# Side-chain swaps in a nanobody against ribosome hibernation promoting factor

The target was ribosome hibernation promoting factor from Mailhella, possibly a single domain of it: MQIEVVFRNLTPSDPLKNYALKRFQKIDRMVGDEEAKLLVTLSMESNRPKVDLLLTGQDVNFAASERNDDMYAAIDLCNDRIGQQLRKASERRSQINRDTMVNALGEADE

The starting nanobody, numbered sequentially along the chain: QVQLQESGGGLVQPGGSLRLSCTASESINSLRYMGWYRQISGKERELVARIYLRVKYIDYSDSVKGRFTITRDNTKNTVYLQMNSLKRGDTAVYYCNALDDEGEDLDDIWGQGTQVTVSS

Structure prediction before any mutation:
Amino acid sequence: MQIEVVFRNLTPSDPLKNYALKRFQKIDRMVGDEEAKLLVTLSMESNRPKVDLLLTGQDVNFAASERNDDMYAAIDLCNDRIGQQLRKASERRSQINRDTMVNALGEADE
Amino acid sequence: QVQLQESGGGLVQPGGSLRLSCTASESINSLRYMGWYRQISGKERELVARIYLRVKYIDYSDSVKGRFTITRDNTKNTVYLQMNSLKRGDTAVYYCNALDDEGEDLDDIWGQGTQVTVSS
């Protein structure tokens, strides 16, 4: 998965970019598409930090948005939000596979 | 490296209360956040509550809002989770969690877990 960090209405910051790259890198393990792209937009909107995520791939299309008085907190909240969406999508796929495969190797308990 | 020590788990009846404690091995003011996750048997670990230690923000999962309260005591380097109106569905292993954003890695730090059992 490729991660791109962009800044809008805000001076680019290497510390923020590096934090976002490191924080969102773990999402790669949850995405089954090696050609997927995560776009991270860090911005100021009405003088408040905002983080927007757009995750796109072959069978992957998720978005998350968080505002906070602290940009690092907004990044962390977006990470939690996108992770929750990915887990929910994985649960739906597992349910479908379980229903269609009578003798499938069992769904691993988590 | 920061280490976390949990306490306060146990057995309680539905409607009861418990208070979990998590003590950090160094000042909690140097941490980005501390909080609690839980693992209900057969499910993935999920966020319960998180307190951001350098900004005014607390995040609760929807399933615990209004029943659980996270607080901090800077002098004891401790974060508490007050759990009220406990339900059988709250039965889980509860893990203290922290992030130290001054390290090379931004990996969450975890405690050993404490069992909370809600049963009559």
């Amino acid at each position: 998965m490729q991660i791109e960090v962009v800044f809008r209405n805000l001076t680019p910051s290497d510390p923020l970019k590096n934090y976002a790259l490191k924080r969102f890198q773990k999402i790669d393990r949850m995405v089954g598409d090696e050609e997927a792209k995560l776009l991270v937009t860090l911005s100021m909107e009405s003088n408040r930090p905002k983080v927007d995520l757009l995750l796109t791939g072959q069978d992957v299309n998720f978005a998350a948005s968080e505002r906070n008085d602290d940009m690092y907190a907004a990044i962390d909240l977006c990470n939690d939000r996108i992770g929750q969406q990915l887990r929910k999508a994985s649960e739906r796929r597992s349910q479908i596979n379980r229903d269609t495969m009578v003798n499938a190797l069992g769904e691993a308990d988590e | 490296q920061v280490q976390l020590q949990e306490s306060g788990g146990g057995l309680v009846q539905p409607g009861g209360s418990l208070r979990l404690s998590c003590t950090a091995s160094e000042s909690i003011n140097s941490l980005r956040y501390m909080g609690w996750y839980r693992q209900i048997s057969g499910k993935e670990r999920e966020l319960v509550a998180r307190i951001y230690l350098r900004v005014k923000y607390i995040d609760y999962s929807d399933s615990v809002k209004g029943r659980f309260t996270i607080t901090r005591d800077n002098t004891k380097n401790t974060v508490y989770l007050q759990m009220n109106s406990l339900k059988r569905g709250d039965t889980a292993v509860y893990y203290c969690n922290a992030l130290d954003d001054e390290g090379e890695d931004l990996d969450d730090i975890w405690g050993q877990g404490t069992q909370v059992t809600v049963s009559s």

Every structure and binding outcome here was computed, and none was measured.

## R32W and Y52I

In the binder's CDR1, Arg32 formed a salt bridge with target Asp70 and lay against Tyr72. In CDR2, Tyr52 rested on target Ala73 and Asp76. Once R32W and Y52I were in the sequence, predicted affinity was lower than for the starting nanobody, which remained the working design. No reliable binding arrangement emerged, leaving no contacts to explain the loss.

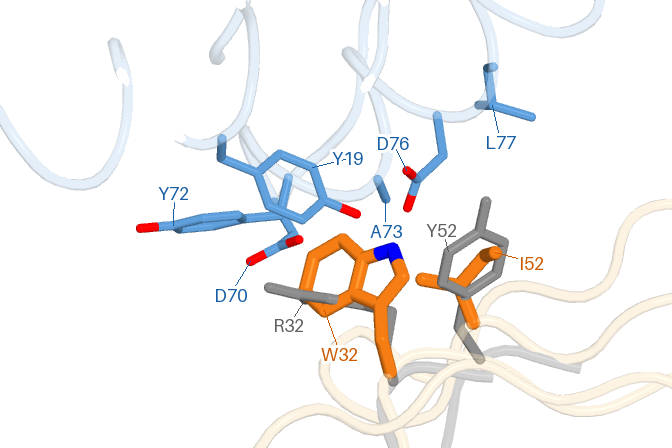
R32W and Y52I overlaid on the earlier pose near target Asp70, Tyr72, Ala73 and Asp76, with old side chains gray, new ones orange and target residues blue. In every panel, a dashed line is a polar contact in that particular model; the text goes by what most predictions agree on, which may be fewer bonds.

## R32N and V55F

This candidate shortened binder Arg32 and enlarged CDR2's Val55, both neighbors of target Asp70. With R32N and V55F, computed affinity fell. The complex could not be modelled with confidence. Lost reach or added bulk might have been responsible.

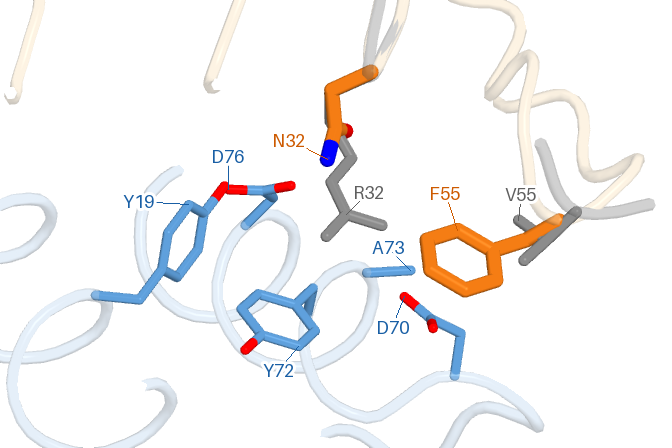
R32N and V55F overlaid on the earlier pose near target Asp70 and Tyr72.

## Y33N and E104L

Binder Tyr33 in CDR1 hydrogen-bonded to target Arg23, while Glu104 in CDR3 made a backbone hydrogen bond with target Lys22. The change to Y33N and E104L loosened the predicted hold. The binder's placement became uncertain, so neither swap could be singled out.

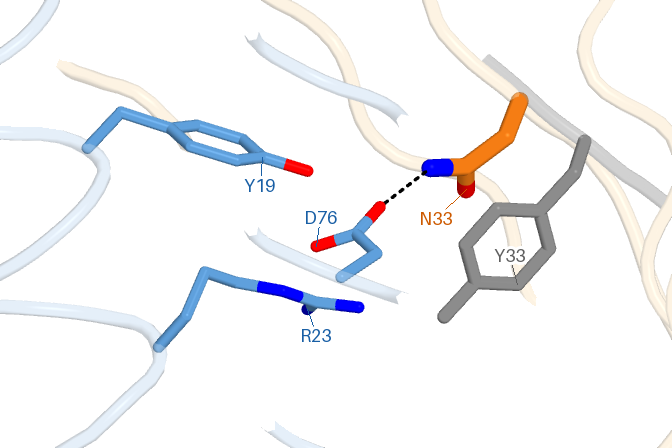
Y33N with target Tyr19, Arg23 and Asp76.

## E104G and D105E

Binder Glu104, bonded to target Lys22, was swapped along with Asp105, which had no lasting target contact. The E104G and D105E variant seemed, in the prediction, to bind less strongly than the working design. Its position was unresolved. Glycine may have made CDR3 too flexible.

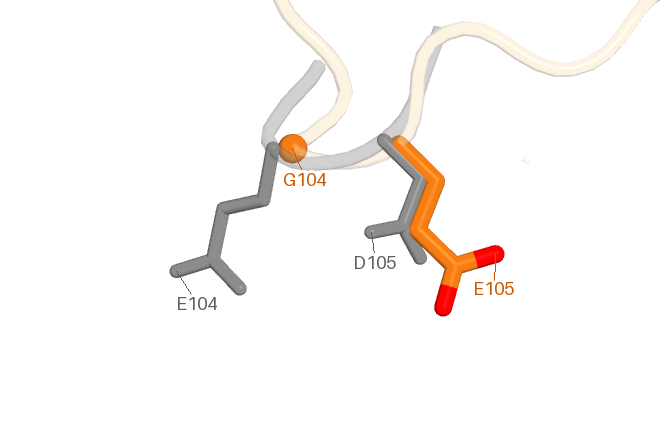
E104G and D105E, with no target residue close enough to be drawn.

## Y52R and L99F

Binder Tyr52 covered target Ala73 and Asp76, and Leu99 in CDR3 grazed target Tyr19, Arg23 and Asp76. Taken together, Y52R and L99F were expected to bind less tightly than the working design. Arginine could in principle pair with an aspartate, but no dependable model supported this.

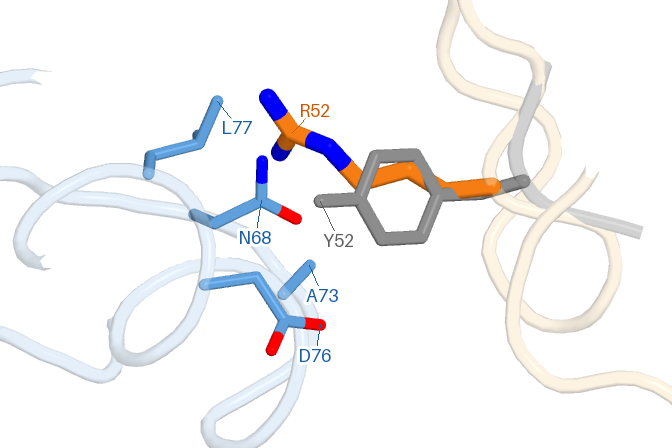
Y52R overlaid on the earlier pose near target Asn68, Ala73, Asp76 and Leu77.

## R50Y and V55K

In the binder's CDR2, Arg50 formed a salt bridge with target Asp80, and Val55 touched target Asp70. R50Y and V55K made a likely poorer binder, by prediction, than the working design. No convincing complex was found. Tyrosine could not supply the charge for that bridge, a possible cost.

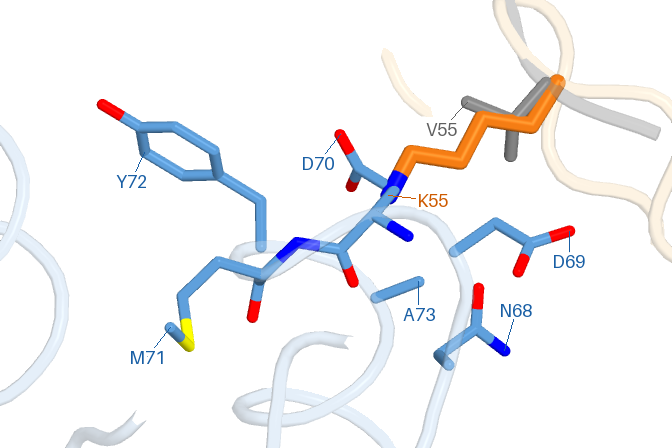
V55K overlaid on the earlier pose beside target residues Asn68 through Ala73.

## V55S and E104D

Binder Val55 offered target Asp70 only a nonpolar surface, and Glu104 had its backbone bond with target Lys22. Once V55S and E104D were in place, predicted affinity was much higher, and this candidate became the working design.

Ser55 kept the contact with Asp70 and added a hydrogen bond, while Asp104 only brushed Lys22. Binder Tyr52 gained a hydrogen bond to target Asp76, and binder Tyr57 and Leu99 settled against target Ala73 and Tyr19, respectively. Binder Arg32 lost its salt bridge. A small hydroxyl plausibly suited the carboxylate of Asp70, although the paired swaps were not separated.

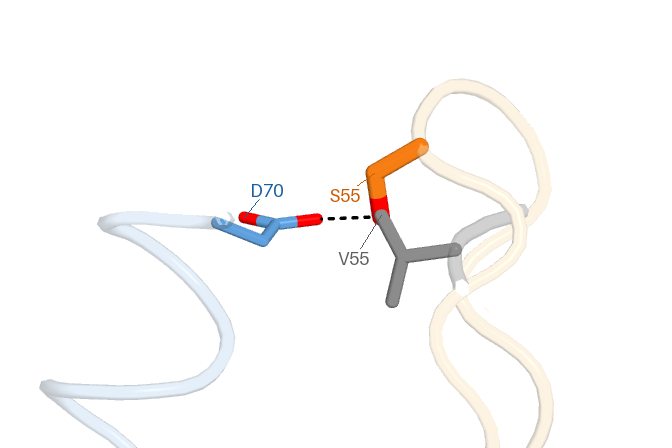
V55S beside target Asp70.

## S55D, D59N and L106G

Binder Ser55 bonded to target Asp70, Asp59 in CDR2 sat near the like-charged target Asp80, and Leu106 in CDR3 lay against target Tyr19 and Lys22. With S55D, D59N and L106G, computed affinity fell sharply.

The binder shifted. Asp55 faced Asp70, Asn59 skimmed target Leu77, and Gly106 made a backbone hydrogen bond with target Arg23. Charge repulsion and lost packing probably outweighed new bonds from binder Arg32 to target Tyr19 and Asp76.

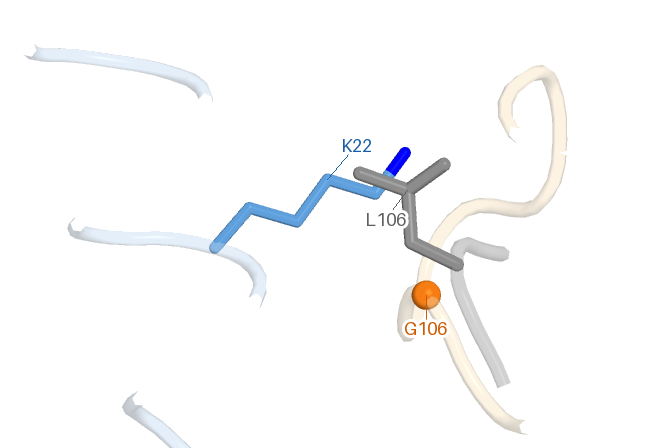
L106G near target Lys22, with the old binder overlaid on the new pose.

## Y57S and D101E

Binder Tyr57 in CDR2 leaned on target Asn68 and Ala73, whereas Asp101 in CDR3 had no steady partner. The predicted effect of Y57S and D101E was a far looser hold.

Ser57 scarcely reached target Asn68 and Asp70, and Glu101 remained unengaged. Serine may have offered too little packing surface, even though the binder's framework gained bonds to target Asp80 and Arg87.

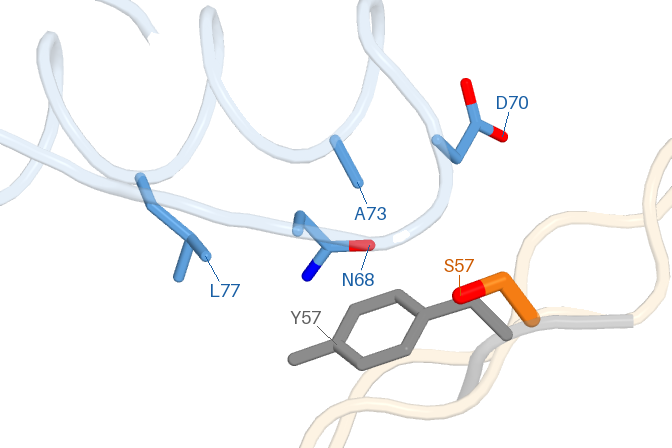
Y57S with target Asn68, Asp70, Ala73 and Leu77.

## S55D and Y57K

These swaps replaced binder Ser55, bonded to target Asp70, and Tyr57, lying against target Asn68 and Ala73. In the model, the S55D and Y57K variant appeared to bind less strongly than the working design.

Lys57 hydrogen-bonded to Asn68 and touched Asp70 and Ala73, but Asp55 lost steady contact. The binder moved in both candidates carrying S55D, suggesting that an acid fitted poorly beside Asp70.

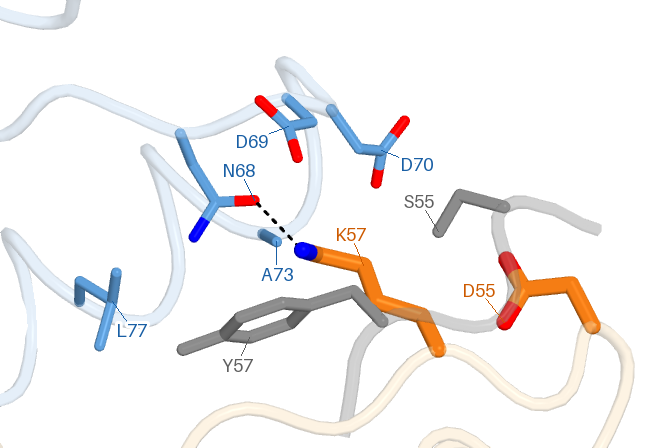
Y57K and S55D near target Asn68, Asp69, Asp70 and Ala73.

## R32F, L99P and D104Y

Binder Arg32 rested on target Tyr72, Leu99 on target Tyr19, and Asp104 lightly on target Lys22. Combined, R32F, L99P and D104Y were expected to bind far less tightly than the working design. No trustworthy structure resulted. Proline may have distorted the base of CDR3.

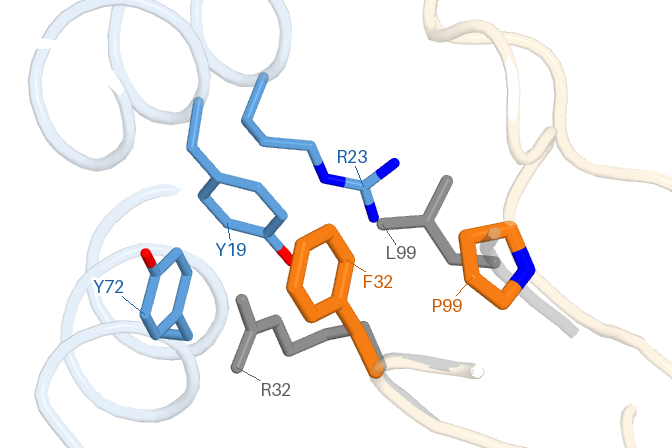
R32F and L99P overlaid on the earlier pose near target Tyr19, Arg23 and Tyr72.

## R50K, Y57L and D105Q

Binder Arg50 bridged to target Asp80 while lying near the like-charged Arg23. Binder Tyr57 met target Asn68 and Ala73, and Asp105 grazed target Lys22. R50K, Y57L and D105Q gave what was predicted to be a much poorer binder. Lysine kept the charge and leucine the hydrophobicity, yet the docking was uncertain and the loss unexplained.

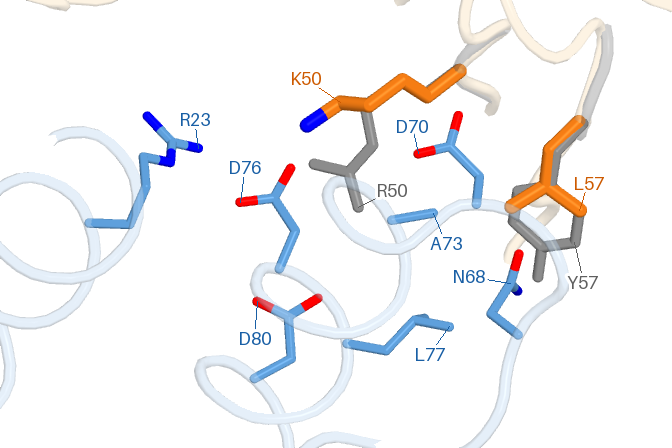
Y57L and R50K overlaid on the earlier pose near target Arg23, Asn68, Ala73 and Asp80.

## Y57V and L106Y

Binder Tyr57 still contacted target Asn68 and Ala73, and Leu106 target Tyr19 and Lys22. Once Y57V and L106Y were introduced, predicted affinity was higher, and both were carried into the working design.

Val57 nestled against target Asp69 and Asp70. Tyr106 retained leucine's partners and added a backbone hydrogen bond with target Arg23. Binder Tyr37 and Asp59 gained hydrogen bonds to target Asp80 and Asn68, respectively, and the like-charge encounters of binder Arg50 and Asp59 disappeared. A compact residue against the target's loop and a broad ring against its helix may together have improved the seating.

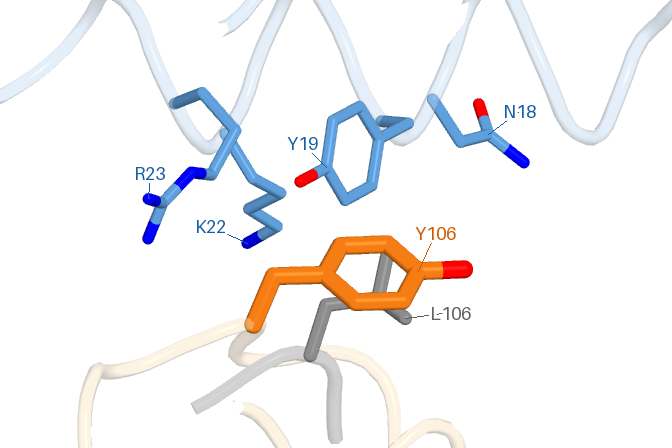
L106Y with target Asn18, Tyr19, Lys22 and Arg23.

## R32K and L99S

Binder Arg32 now lay against target Tyr19 and Tyr72, with binder Leu99 also touching Tyr19. With R32K and L99S, computed affinity dropped steeply. The model could not place the binder reliably. Arginine's flat guanidinium and leucine's hydrocarbon may have suited these rings better than their replacements.

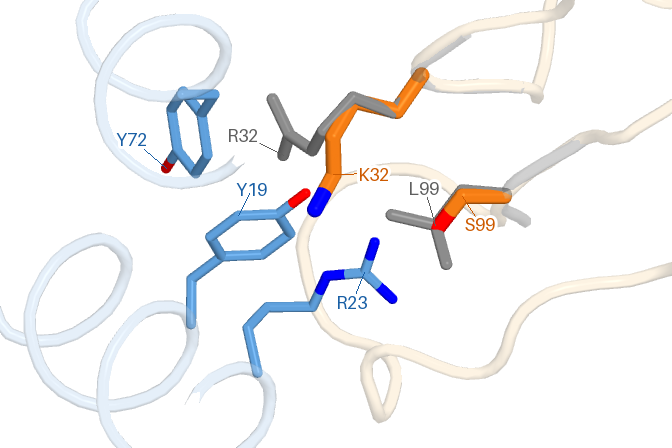
R32K and L99S overlaid on the earlier pose near target Tyr19, Arg23 and Tyr72.

## D59E, D104S and Y106N

Binder Asp59 bonded to target Asn68 and touched Leu77, Asp104 brushed target Lys22, and Tyr106 engaged target Tyr19, Lys22 and Arg23. Changing to D59E, D104S and Y106N left the predicted hold much looser.

Glu59 preserved both contacts, Ser104 had no steady one, and Asn106 only skimmed the helix. Target Asp80 also lost its bonds to binder Tyr37 and Arg50, the latter turning to target Asp76. Losing the ring and those bonds probably both mattered.

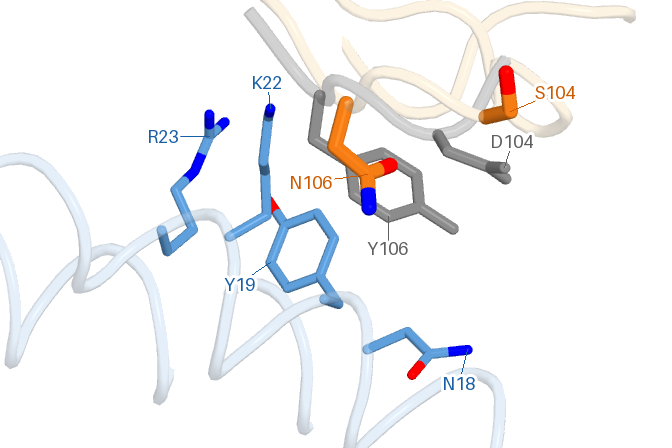
Y106N and D104S near target Asn18, Tyr19, Lys22 and Arg23.

## Y33K, V57T and Y106H

Binder Tyr33 bonded to target Arg23, Val57 lay on target Asp69 and Asp70, and Tyr106 covered target Tyr19 and Lys22. The Y33K, V57T and Y106H variant seemed, by computation, to bind far less strongly than the working design.

Lys33 gained a salt bridge with target Asp76 but sat near the positive Arg23. Thr57 and His106 made only glancing contacts. The bridge apparently could not offset repulsion and thinner packing.

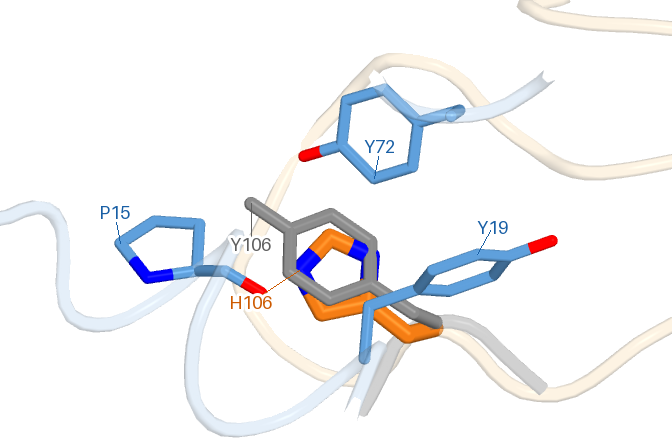
Y106H near target Pro15, Tyr19 and Tyr72, with the old binder overlaid on the new pose.

## S55L and D108N

Binder Ser55 hydrogen-bonded to target Asp70, and Asp108 in CDR3 formed a salt bridge with target Arg23. As a pair, S55L and D108N were expected to bind much less tightly than the working design. The bound arrangement was left in doubt. Removing a hydroxyl and a charge plausibly weakened two separate anchors.

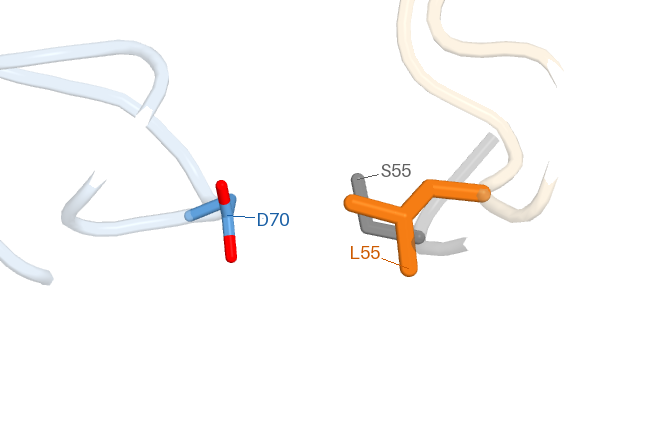
S55L beside target Asp70.

## Y33F, L53M and D101E

Binder Tyr33 still bonded to target Arg23, while Leu53 in CDR2 and Asp101 had no consistent partners. Y33F, L53M and D101E made a likely better binder in the prediction, and this candidate became the working design.

Phe33 lightly touched target Tyr19, Arg23 and Asp76, and Met53 and Glu101 made no steady contact. These contacts did not explain the gain, but the hydrogen bond from Tyr33 was evidently dispensable.

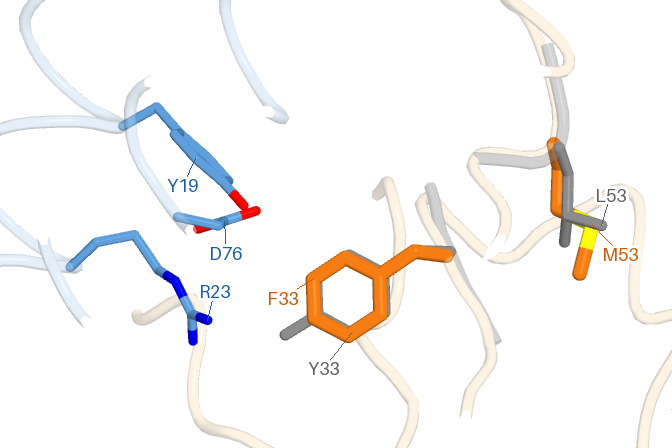
Y33F and L53M, with target Tyr19, Arg23 and Asp76.

## S55N, D59I and D105Q

Binder Ser55 both bonded to and pressed against target Asp70. Binder Asp59 engaged target Asn68 and Leu77, and Asp105 grazed target Lys22. Once S55N, D59I and D105Q were present, predicted affinity was much lower.

Asn55 kept only the hydrogen bond, Ile59 kept only Leu77, and Gln105 changed little. Binder Val57 lost its packing against the target's loop, and Tyr52 lost target Tyr72, suggesting that CDR2 fitted less snugly.

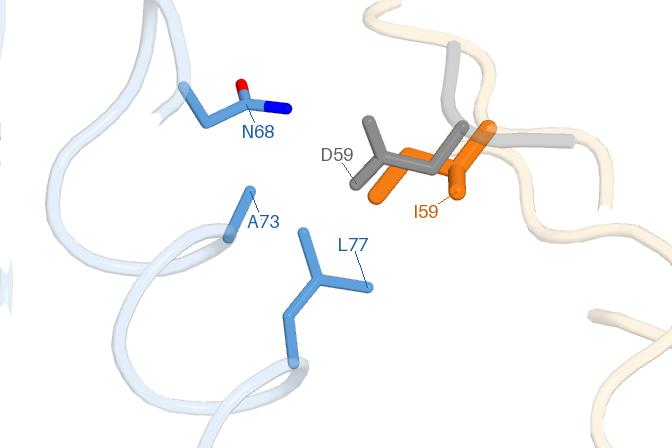
D59I with target Asn68, Ala73 and Leu77.

## The resulting design

The best design overall carried Y33F, L53M, V55S, Y57V, D101E, E104D and L106Y. Its interface was modelled with confidence, and it was predicted to bind far better than the starting nanobody.

Its sequence: QVQLQESGGGLVQPGGSLRLSCTASESINSLRFMGWYRQISGKERELVARIYMRSKVIDYSDSVKGRFTITRDNTKNTVYLQMNSLKRGDTAVYYCNALDEEGDDYDDIWGQGTQVTVSS

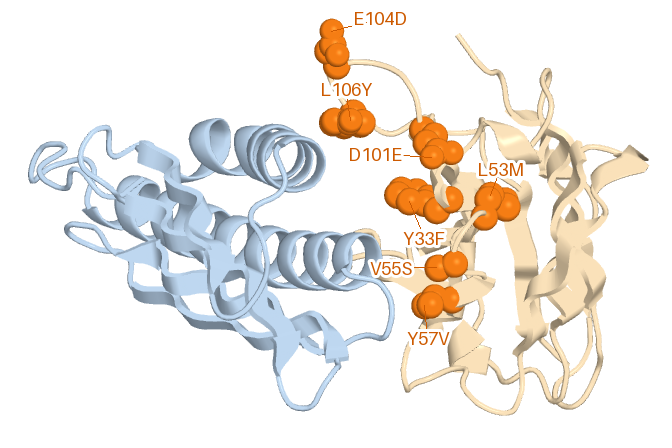
The final complex, with the target pale blue, the binder pale orange and side chains that differ from the start shown as orange spheres.

## What the target wanted from a binder

Because swaps always came in groups, preferences at single positions remained inferences. Against the target's Asn68 to Asp70 loop, the predictions favored a closely fitted CDR2: a small hydroxyl at binder position 55, compact valine at 57 and a hydrogen-bond acceptor at 59. Along the adjoining helix, they favored keeping binder Tyr52 against target Tyr72, Ala73 and Asp76, binder Arg50 and Tyr37 on target Asp80, and framework Glu44 paired with target Arg87.

On the target's other contacted helix, the predictions favored broad packing around Tyr19 from binder Arg32, Leu99 and Tyr106, with an acid at 108 bridging to target Arg23 and Lys26. An uncharged aromatic ring sufficed at binder position 33.

The predictions argued against an acid or a bulky residue at binder position 55, lysine at 33 beside target Arg23, and small residues at 106. Every candidate that replaced binder Arg32, Arg50, Tyr52 or Leu99 also fared worse, even when the swap looked conservative.